Shaping a minibinder against a tetratricopeptide repeat protein

The target was a tetratricopeptide repeat group 5 domain-containing protein from Micrococcaceae, possibly just one domain of it. Its sequence was: MIGTLNEQIEAFWRSAKGKSSQKLREELDELLAQRPAGDAVVLFEQASLHDYLGEEAQAVEPYRAAIATGLDPEKLDEARIQLASTLRNLGETGQAVQLLQLIQASSHVYRDAQAFLALALHDAGDHQEALRVALQTLAPTLSLYGRPVHDYAKELAGTI

The site was a mostly helical surface, running roughly from target Arg111 to Glu155, that mixed nonpolar side chains with polar and charged ones. Facing it was a 63-residue minibinder with two helices at the interface, which began as: QSEEEEEEEFAILLLAIVIEIIEAVIEELEESGDDSEETKERLARLKADLEFFEENLAERLSQ

Here is the predicted structure of the unmutated complex.
């Protein structure tokens, strides 16, 4: 039996390496034909293929459309990170920052989002805020390893 | 083991990011021309933090 569309899309991505851009477009278009052209999943996967092919400028509007149309909460935050990464690569760092700031601490990708946020703030020249975010994200990792860093916890909890 | 390796890789990445950003902040403050006691104290703290994070990164990479 054919799996769900999500399972078919996952299989598509697992097998994508080594295929030509034309073959990838044809295969993905065939899968996505199962849903309306304006569907959020369709738009998201179309944007993702543009990114995969190095067509970052072409990925932006389909990502935005997918987000505006409505993705499930977990996929929404993943799409925000992907779009922010694409915008960062295109030099649109302010927009990347704005997207990443929408991702709340309850998100399953919050830690990844904060790492990308630090990079985007750094690229935008806001180095002091970038540092604050990077240190905030790093601090639990230092505590998890526990080694010589407990004495330094006061510095991380203070003002930088 | 894979989760432990991913966590270590994430920590190494974050340390590298923190180091690069601290260096940029130090550079901005030094180039600002602000020689107030507040700025001197902040520079001293940032340089100590930089040394700490560089040592932590080097320690992790040696393992």
């Amino acid at each position: 039996m054919i799996g769900t569309l999500n399972e078919q899309i996952e299989a598509f991505w697992r097998s994508a390496k080594g295929k030509s851009s034309q073959k990838l477009r044809e295969e993905l278009d065939e899968l996505l034909a199962q849903r309306p052209a304006g569907d959020a999943v369709v738009l998201f996967e179309q944007a993702s293929l543009h990114d995969y092919l190095g067509e970052e400028a072409q990925a932006v509007e389909p990502y935005r459309a997918a987000i505006a149309t409505g993705l499930d909460p977990e996929k929404l935050d993943e799409a925000r990170i992907q779009l922010a990464s694409t915008l960062r690569n295109l030099g649109e760092t302010g927009q990347a920052v704005q997207l990443l700031q929408l991702i709340q601490a309850s998100s399953h990708v919050y830690r990844d989002a904060q790492a990308f946020l630090a990079l985007a703030l750094h690229d935008a020249g806001d180095h002091q805020e970038a540092l604050r975010v990077a240190l905030q994200t790093l601090a639990p990792t230092l505590s998890l390893y526990g080694r010589p860093v407990h004495d330094y916890a006061k510095e991380l909890a203070g003002t930088i | 083991q894979s989760e432990e390796e991913e966590e270590e890789e994430f920590a190494i990445l974050l340390l590298a990011i923190v180091i690069e950003i601290i260096e940029a902040v130090i550079e901005e403050l030094e180039e600002s021309g602000d020689d107030s006691e507040e700025t001197k104290e902040r520079l001293a703290r940032l340089k100590a933090d930089l040394e700490f994070f560089e040592e932590n990164l080097a320690e992790r990479l040696s393992q």

All structures and binding outcomes here came from computation, and none was measured. Each mutant was built from the best design so far, the template, and compared with it.

The first mutant was p.Phe10Gln + p.Asp49Lys. Phe10, in the binder's first helix, lay against target Arg111, Ala115 and Thr137, while Asp49, in the second, had no steady partner. Predicted binding was weaker. Gln10 hydrogen-bonded to target Arg111 and Asp112 but left Ala115 and Thr137, Lys49 reached target Tyr152, and binder Glu7 lost its salt bridge to Arg111. The new hydrogen bonds may have been poor compensation for the ring, though neither edit could be blamed alone.

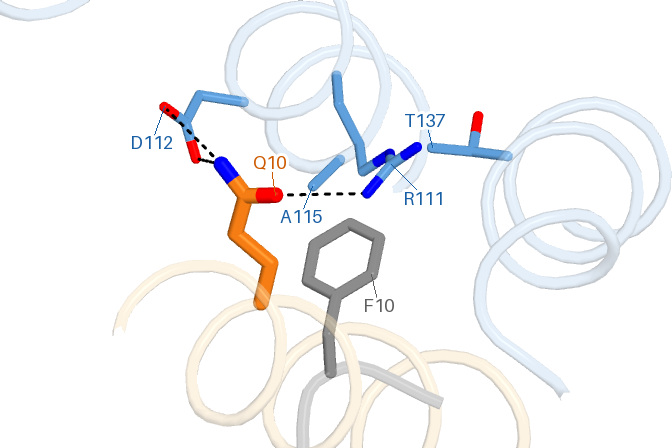
The p.Phe10Gln edit near Arg111, Asp112, Ala115 and Thr137, with the old side chain gray, the new one orange and target residues blue. These views use one predicted model apiece and draw its polar contacts as dashes; a bond that most other predictions lack is treated as absent in the text.

Next came p.Glu20Lys, at a first-helix glutamate that rested on target His122. It was predicted to weaken binding. Lysine still touched the histidine, so the charge reversal seemed the likelier cause: a carboxylate can accept a hydrogen bond from histidine, and a positively charged amine cannot.

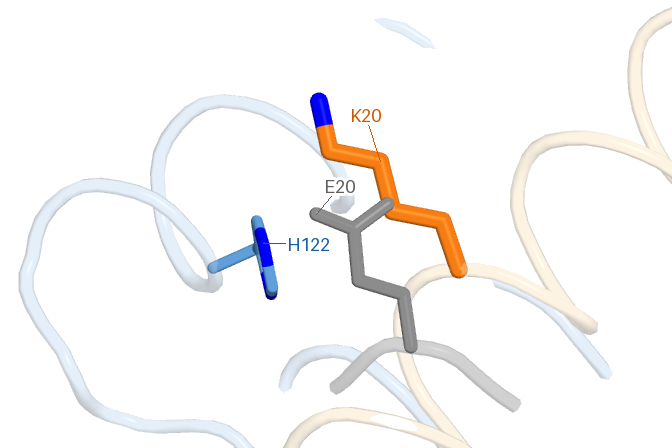
The p.Glu20Lys edit beside target His122.

One residue along, p.Ile21Ala shortened a side chain nestled among target His122, His127, Ala130 and Leu131. The predicted loss was large, and the binder could no longer be placed reliably. A lone methyl group probably left too much of this hollow empty.

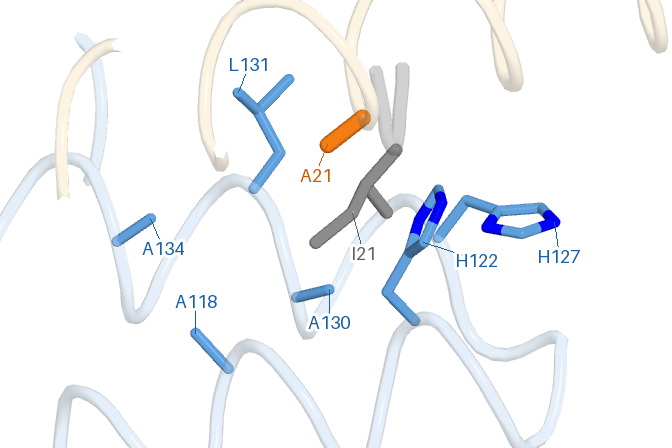
The p.Ile21Ala edit among target His122, His127, Ala130 and Leu131.

In the second helix, p.Thr39Gln replaced a threonine with no lasting target contact. This mutant was predicted to bind better and became the template. Glutamine made no lasting contact either, so the interface offered no direct explanation. It does suit a helix better than threonine, which may have steadied the binder.

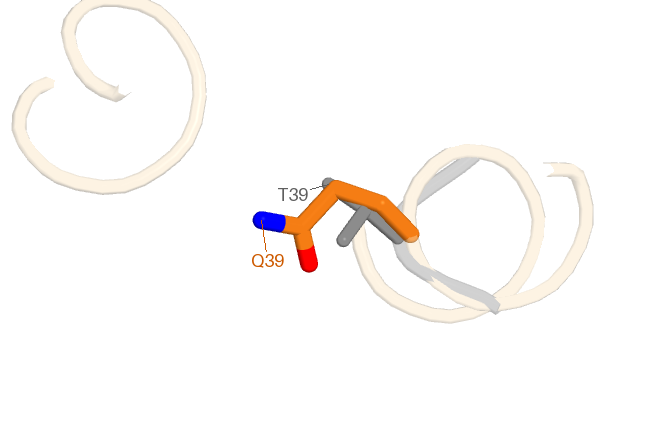
The p.Thr39Gln edit, with the old binder laid onto the new pose and no target residue close enough to draw.

The edit p.Glu28Thr altered a first-helix residue that leaned on target His127. Predicted binding was much weaker. Threonine only grazed the histidine, and binder Phe10 lost a contact with target Thr141. Lost reach and charge might have contributed, but these modest changes did not readily explain so large an effect.

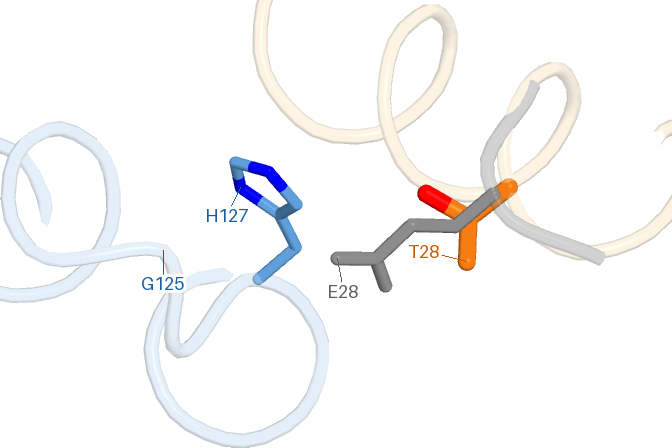
The p.Glu28Thr edit near target Gly125 and His127.

With p.Ile21Trp, the isoleucine between target His122, His127, Ala130 and Leu131 gave way to the largest side chain. This was predicted to be very harmful, and no trustworthy complex emerged. The rigid indole was presumably too big for the space, so being hydrophobic was not enough.

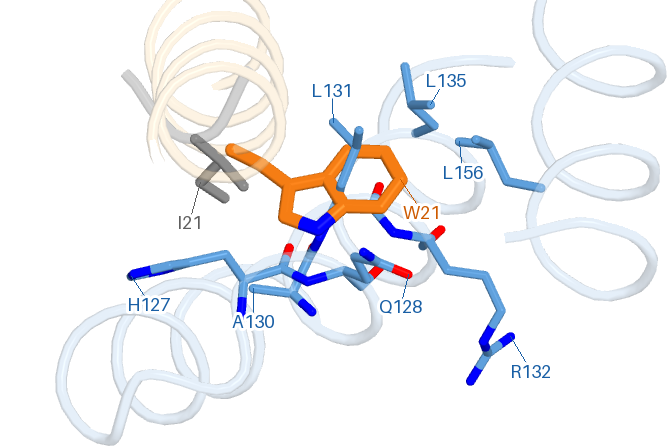
The p.Ile21Trp variant laid onto the earlier design's pose, near target His127, Gln128, Ala130 and Leu131.

The mutant p.Glu20Ser + p.Ile22Leu changed the binder's glutamate on target His122 and its isoleucine on target Leu131. It was predicted to bind worse. Leu22 kept the Leu131 contact, but Ser20 scarcely reached His122, and binder Phe10 slipped off target Thr141. Losing the acid was a plausible cause, as with lysine, although the edits were not separated.

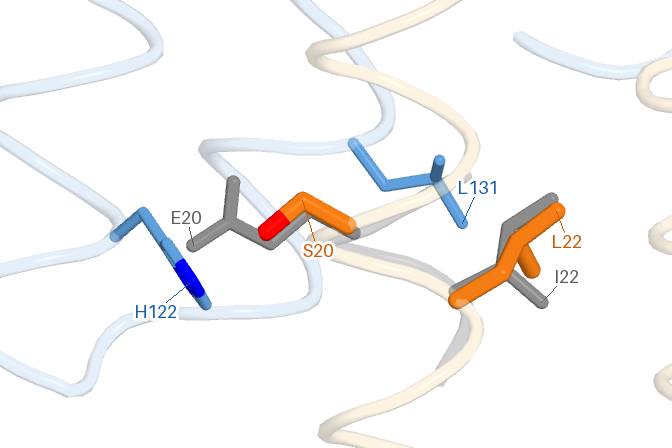
The p.Glu20Ser + p.Ile22Leu edits beside target His122 and Leu131.

Then p.Ile21Gln put a polar group where isoleucine had met target His122, His127, Ala130 and Leu131. The result was a large predicted loss, with no dependable binding pose. Glutamine was close to the original size, but burying its amide without good hydrogen-bond partners would probably have been costly.

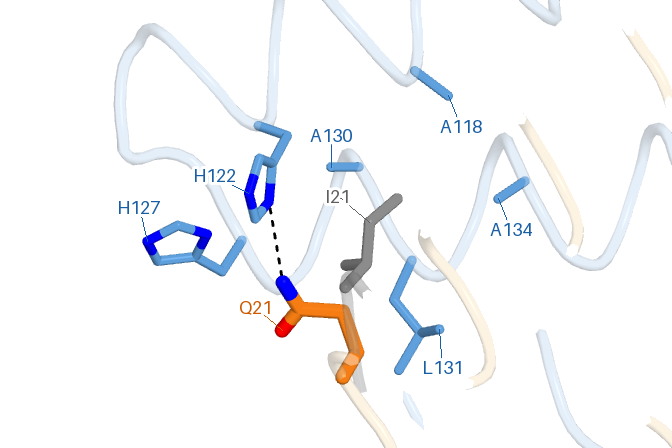
The p.Ile21Gln edit among target His122, His127, Ala130 and Leu131.

The edit p.Leu14Arg replaced a first-helix leucine lying across target Ala115, Thr137 and Leu138. It was predicted to weaken binding severely, and the binder's placement became uncertain. A long, charged side chain likely had no comfortable place on this largely nonpolar patch, especially with target Arg111 nearby.

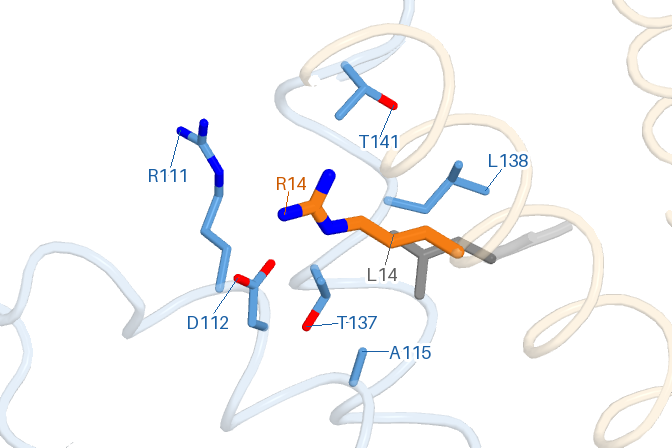
The p.Leu14Arg edit near target Arg111, Ala115, Thr137 and Leu138.

Back on the second helix came p.Asp49Leu + p.Phe52Tyr. In the current template, Asp49 touched and hydrogen-bonded to target Tyr152, and Phe52 met target Tyr145. The pair gave a predicted gain, and both edits were carried forward. Leu49 lay against Tyr152, while Tyr52 had no steady partner. Binder Ile21 gained target Ala118 and Val25 gained Leu131, though Leu14 lost Ala115. Leucine may have suited the aromatic ring better than a charged group did, but the credit belonged to the pair.

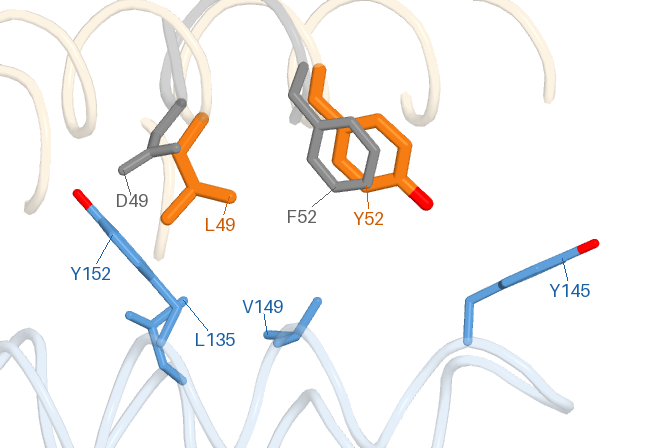
The p.Asp49Leu + p.Phe52Tyr edits near target Leu135, Tyr145, Val149 and Tyr152.

On the same helix, p.Arg45Gln + p.Leu46Phe replaced an arginine salt-bridged to target Glu155 and a leucine touching target Leu156. Together they were predicted to be harmful. Gln45 lost hold of the target, whereas Phe46 reached both Leu156 and Ile160. Binder Leu49 and Glu28 picked up contacts, but Ile21 parted from target Ala118, and Val25 from Gln128 and Leu131. Either the missing charge or a ring that nudged the first helix away could have been responsible.

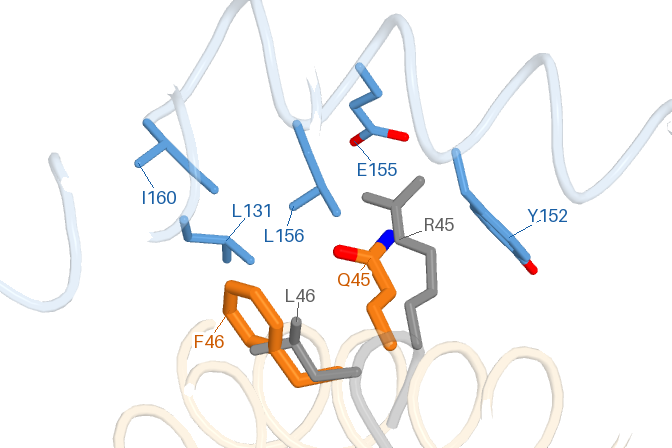
The p.Arg45Gln + p.Leu46Phe edits near target Tyr152, Glu155, Leu156 and Ile160.

The single edit p.Leu46Ala trimmed that same leucine on target Leu156. The mutant was predicted to bind worse. Alanine merely brushed target Tyr152, and binder Ile21 again lost Ala118, although Glu28 regained His127. Leucine's bulk apparently helped seat the second helix.

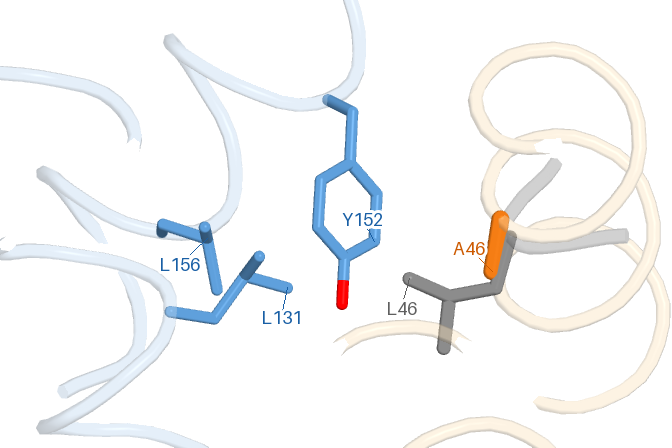
The p.Leu46Ala edit near target Leu131, Tyr152 and Leu156.

In p.Phe10Leu, an aliphatic side chain replaced the ring that covered target Arg111, Ala115 and Thr137. Predicted binding became far weaker. Leu10 kept only Arg111. Binder Ala11 and Leu14 gained contacts with target Thr141 and Ala115, respectively, while Val25 lost Leu131. Leucine probably lacked the broad, flat surface needed to span this patch.

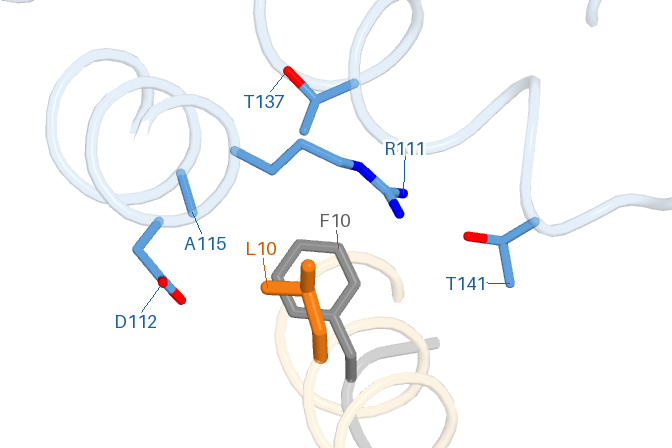
The p.Phe10Leu edit near target Arg111, Ala115, Thr137 and Thr141.

The edit p.Leu14Ile moved the branch point of a side chain that now touched target Thr137 and Leu138. It was predicted to strengthen binding and entered the template. Isoleucine kept those neighbors and added Ala115 and Ala134, suggesting a closer fit at the same size. The gain came even though binder Arg45 lost its salt bridge to target Glu155, so that bridge seemed dispensable.

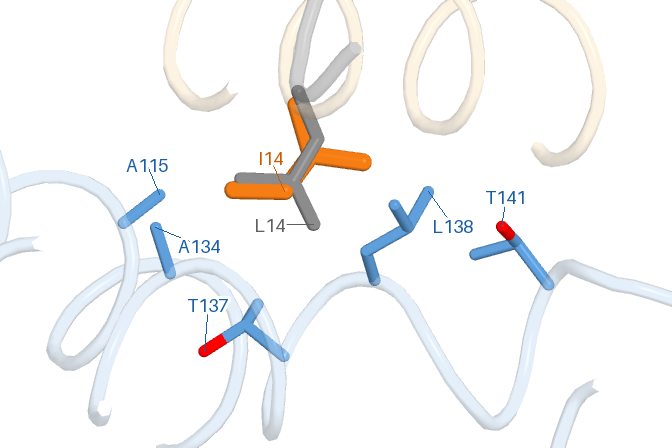
The p.Leu14Ile edit among target Ala115, Ala134, Thr137 and Leu138.

The mutant p.Glu20Asp + p.Ile21Val shortened both the glutamate on target His122 and the isoleucine touching Ala118, His122, Ala130 and Leu131. Predicted binding was about the same, and the template stayed. Asp20 hardly met His122, Val21 kept all its predecessor's neighbors except Ala118, and binder Glu28 returned to target His127. Preserving the negative charge and the branched nonpolar shape may have made the shortening tolerable.

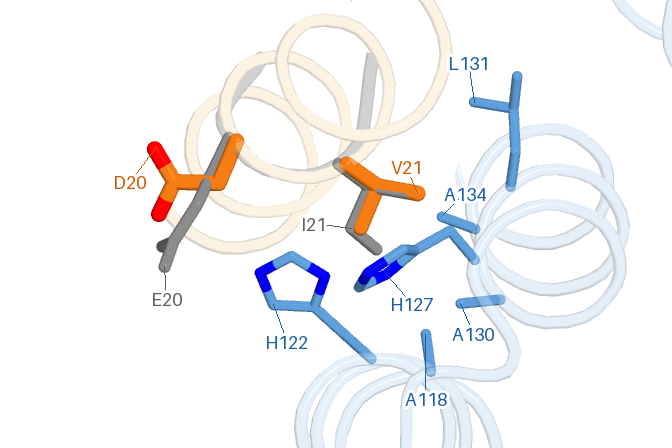
The p.Glu20Asp + p.Ile21Val edits near target Ala118, His122, Ala130 and Leu131.

In the first helix, p.Leu13Phe + p.Ile22Thr changed a leucine with no steady target contact and the isoleucine on target Leu131. Predicted binding was stronger, and this mutant became the template. Phe13 settled against target Ala115 and Phe116, while Thr22 only skimmed Leu131. Binder Arg45 recovered its salt bridge, and Val18 lost target Leu135. The added aromatic contact was the likeliest benefit, though it was never tested alone.

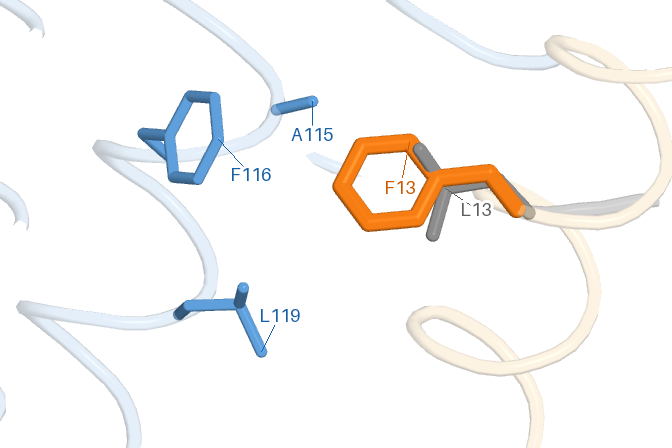
The p.Leu13Phe edit near target Ala115, Phe116 and Leu119.

The edit p.Phe53Val removed a second-helix ring in contact with target Leu135, Leu138 and Val149. It was predicted to be harmless but no real help, and was not kept. Valine retained only a faint contact with Leu138. Binder Val18 and Leu49 both gained contact with Leu135, perhaps compensating for the ring.

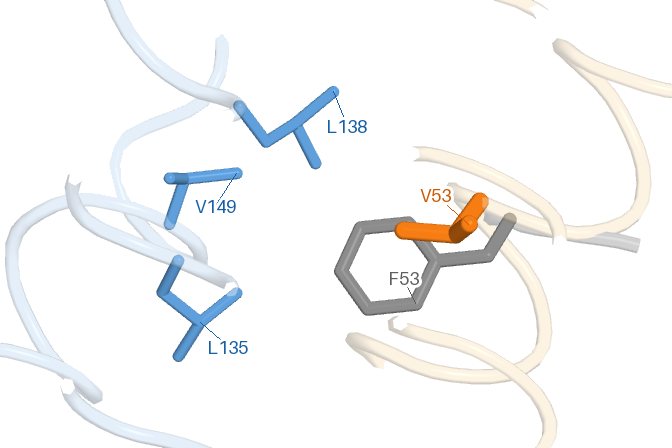
The p.Phe53Val edit near target Leu135, Leu138 and Val149.

With p.Phe10Tyr, a hydroxyl was added to the ring lying across target Arg111, Ala115, Thr137 and Thr141. The outcome was a predicted loss. Tyrosine stayed on Arg111 and hydrogen-bonded to its backbone but left the other residues, and binder Phe13 lost Ala115. Satisfying the hydroxyl may have pulled the ring out of place. Like glutamine and leucine, tyrosine failed to cover Ala115 and Thr137.

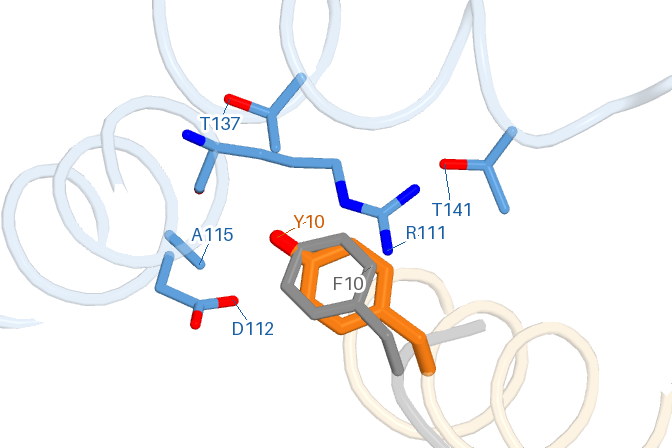
The p.Phe10Tyr edit near target Arg111, Ala115, Thr137 and Thr141.

The best design overall therefore carried p.Leu13Phe + p.Leu14Ile + p.Ile22Thr + p.Thr39Gln + p.Asp49Leu + p.Phe52Tyr. It was predicted to bind far better than the starting design, with a confidently modelled interface. Its sequence was: QSEEEEEEEFAIFILAIVIEITEAVIEELEESGDDSEEQKERLARLKALLEYFEENLAERLSQ

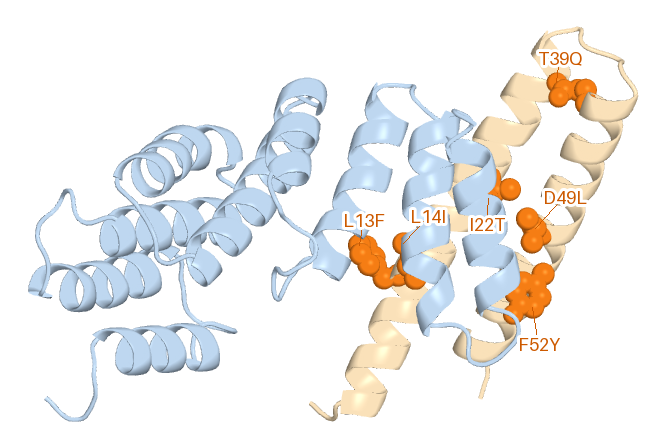
The whole final complex, with the target pale blue, the binder pale orange and side chains that differ from the start as orange spheres.

What the predictions favored for this target was a closely fitted nonpolar stripe along the binder's first helix. Position 10 called for phenylalanine across target Arg111, Ala115 and Thr137, and position 14 for isoleucine against Ala115, Thr137 and Leu138. Position 21 needed a medium, branched nonpolar residue beside target His122, Ala130 and Leu131, with valine tolerated in a paired edit. Phenylalanine at 13, reaching target Phe116, belonged to a favored pair. Binder Leu15, Ile17, Val18, Ala24 and Val25 completed the stripe but went untested.

Near the target's histidines, the predictions favored an acid at binder position 20, where glutamate ultimately hydrogen-bonded to His122, and glutamate over threonine at 28. On the second helix they favored leucine at 46 and, as part of a pair, at 49, both ending up against target Tyr152, with glutamine at 39 away from the interface. Salt bridges from binder Glu7 to Arg111 and Arg45 to Glu155 flanked the site, though neither was shown to be essential, and the ring at 53 appeared replaceable.

The predictions argued against arginine at binder position 14, a tiny, oversized or polar residue at 21, a positive charge at 20, alanine at 46, and trading the snug fit of Phe10 for a hydrogen bond.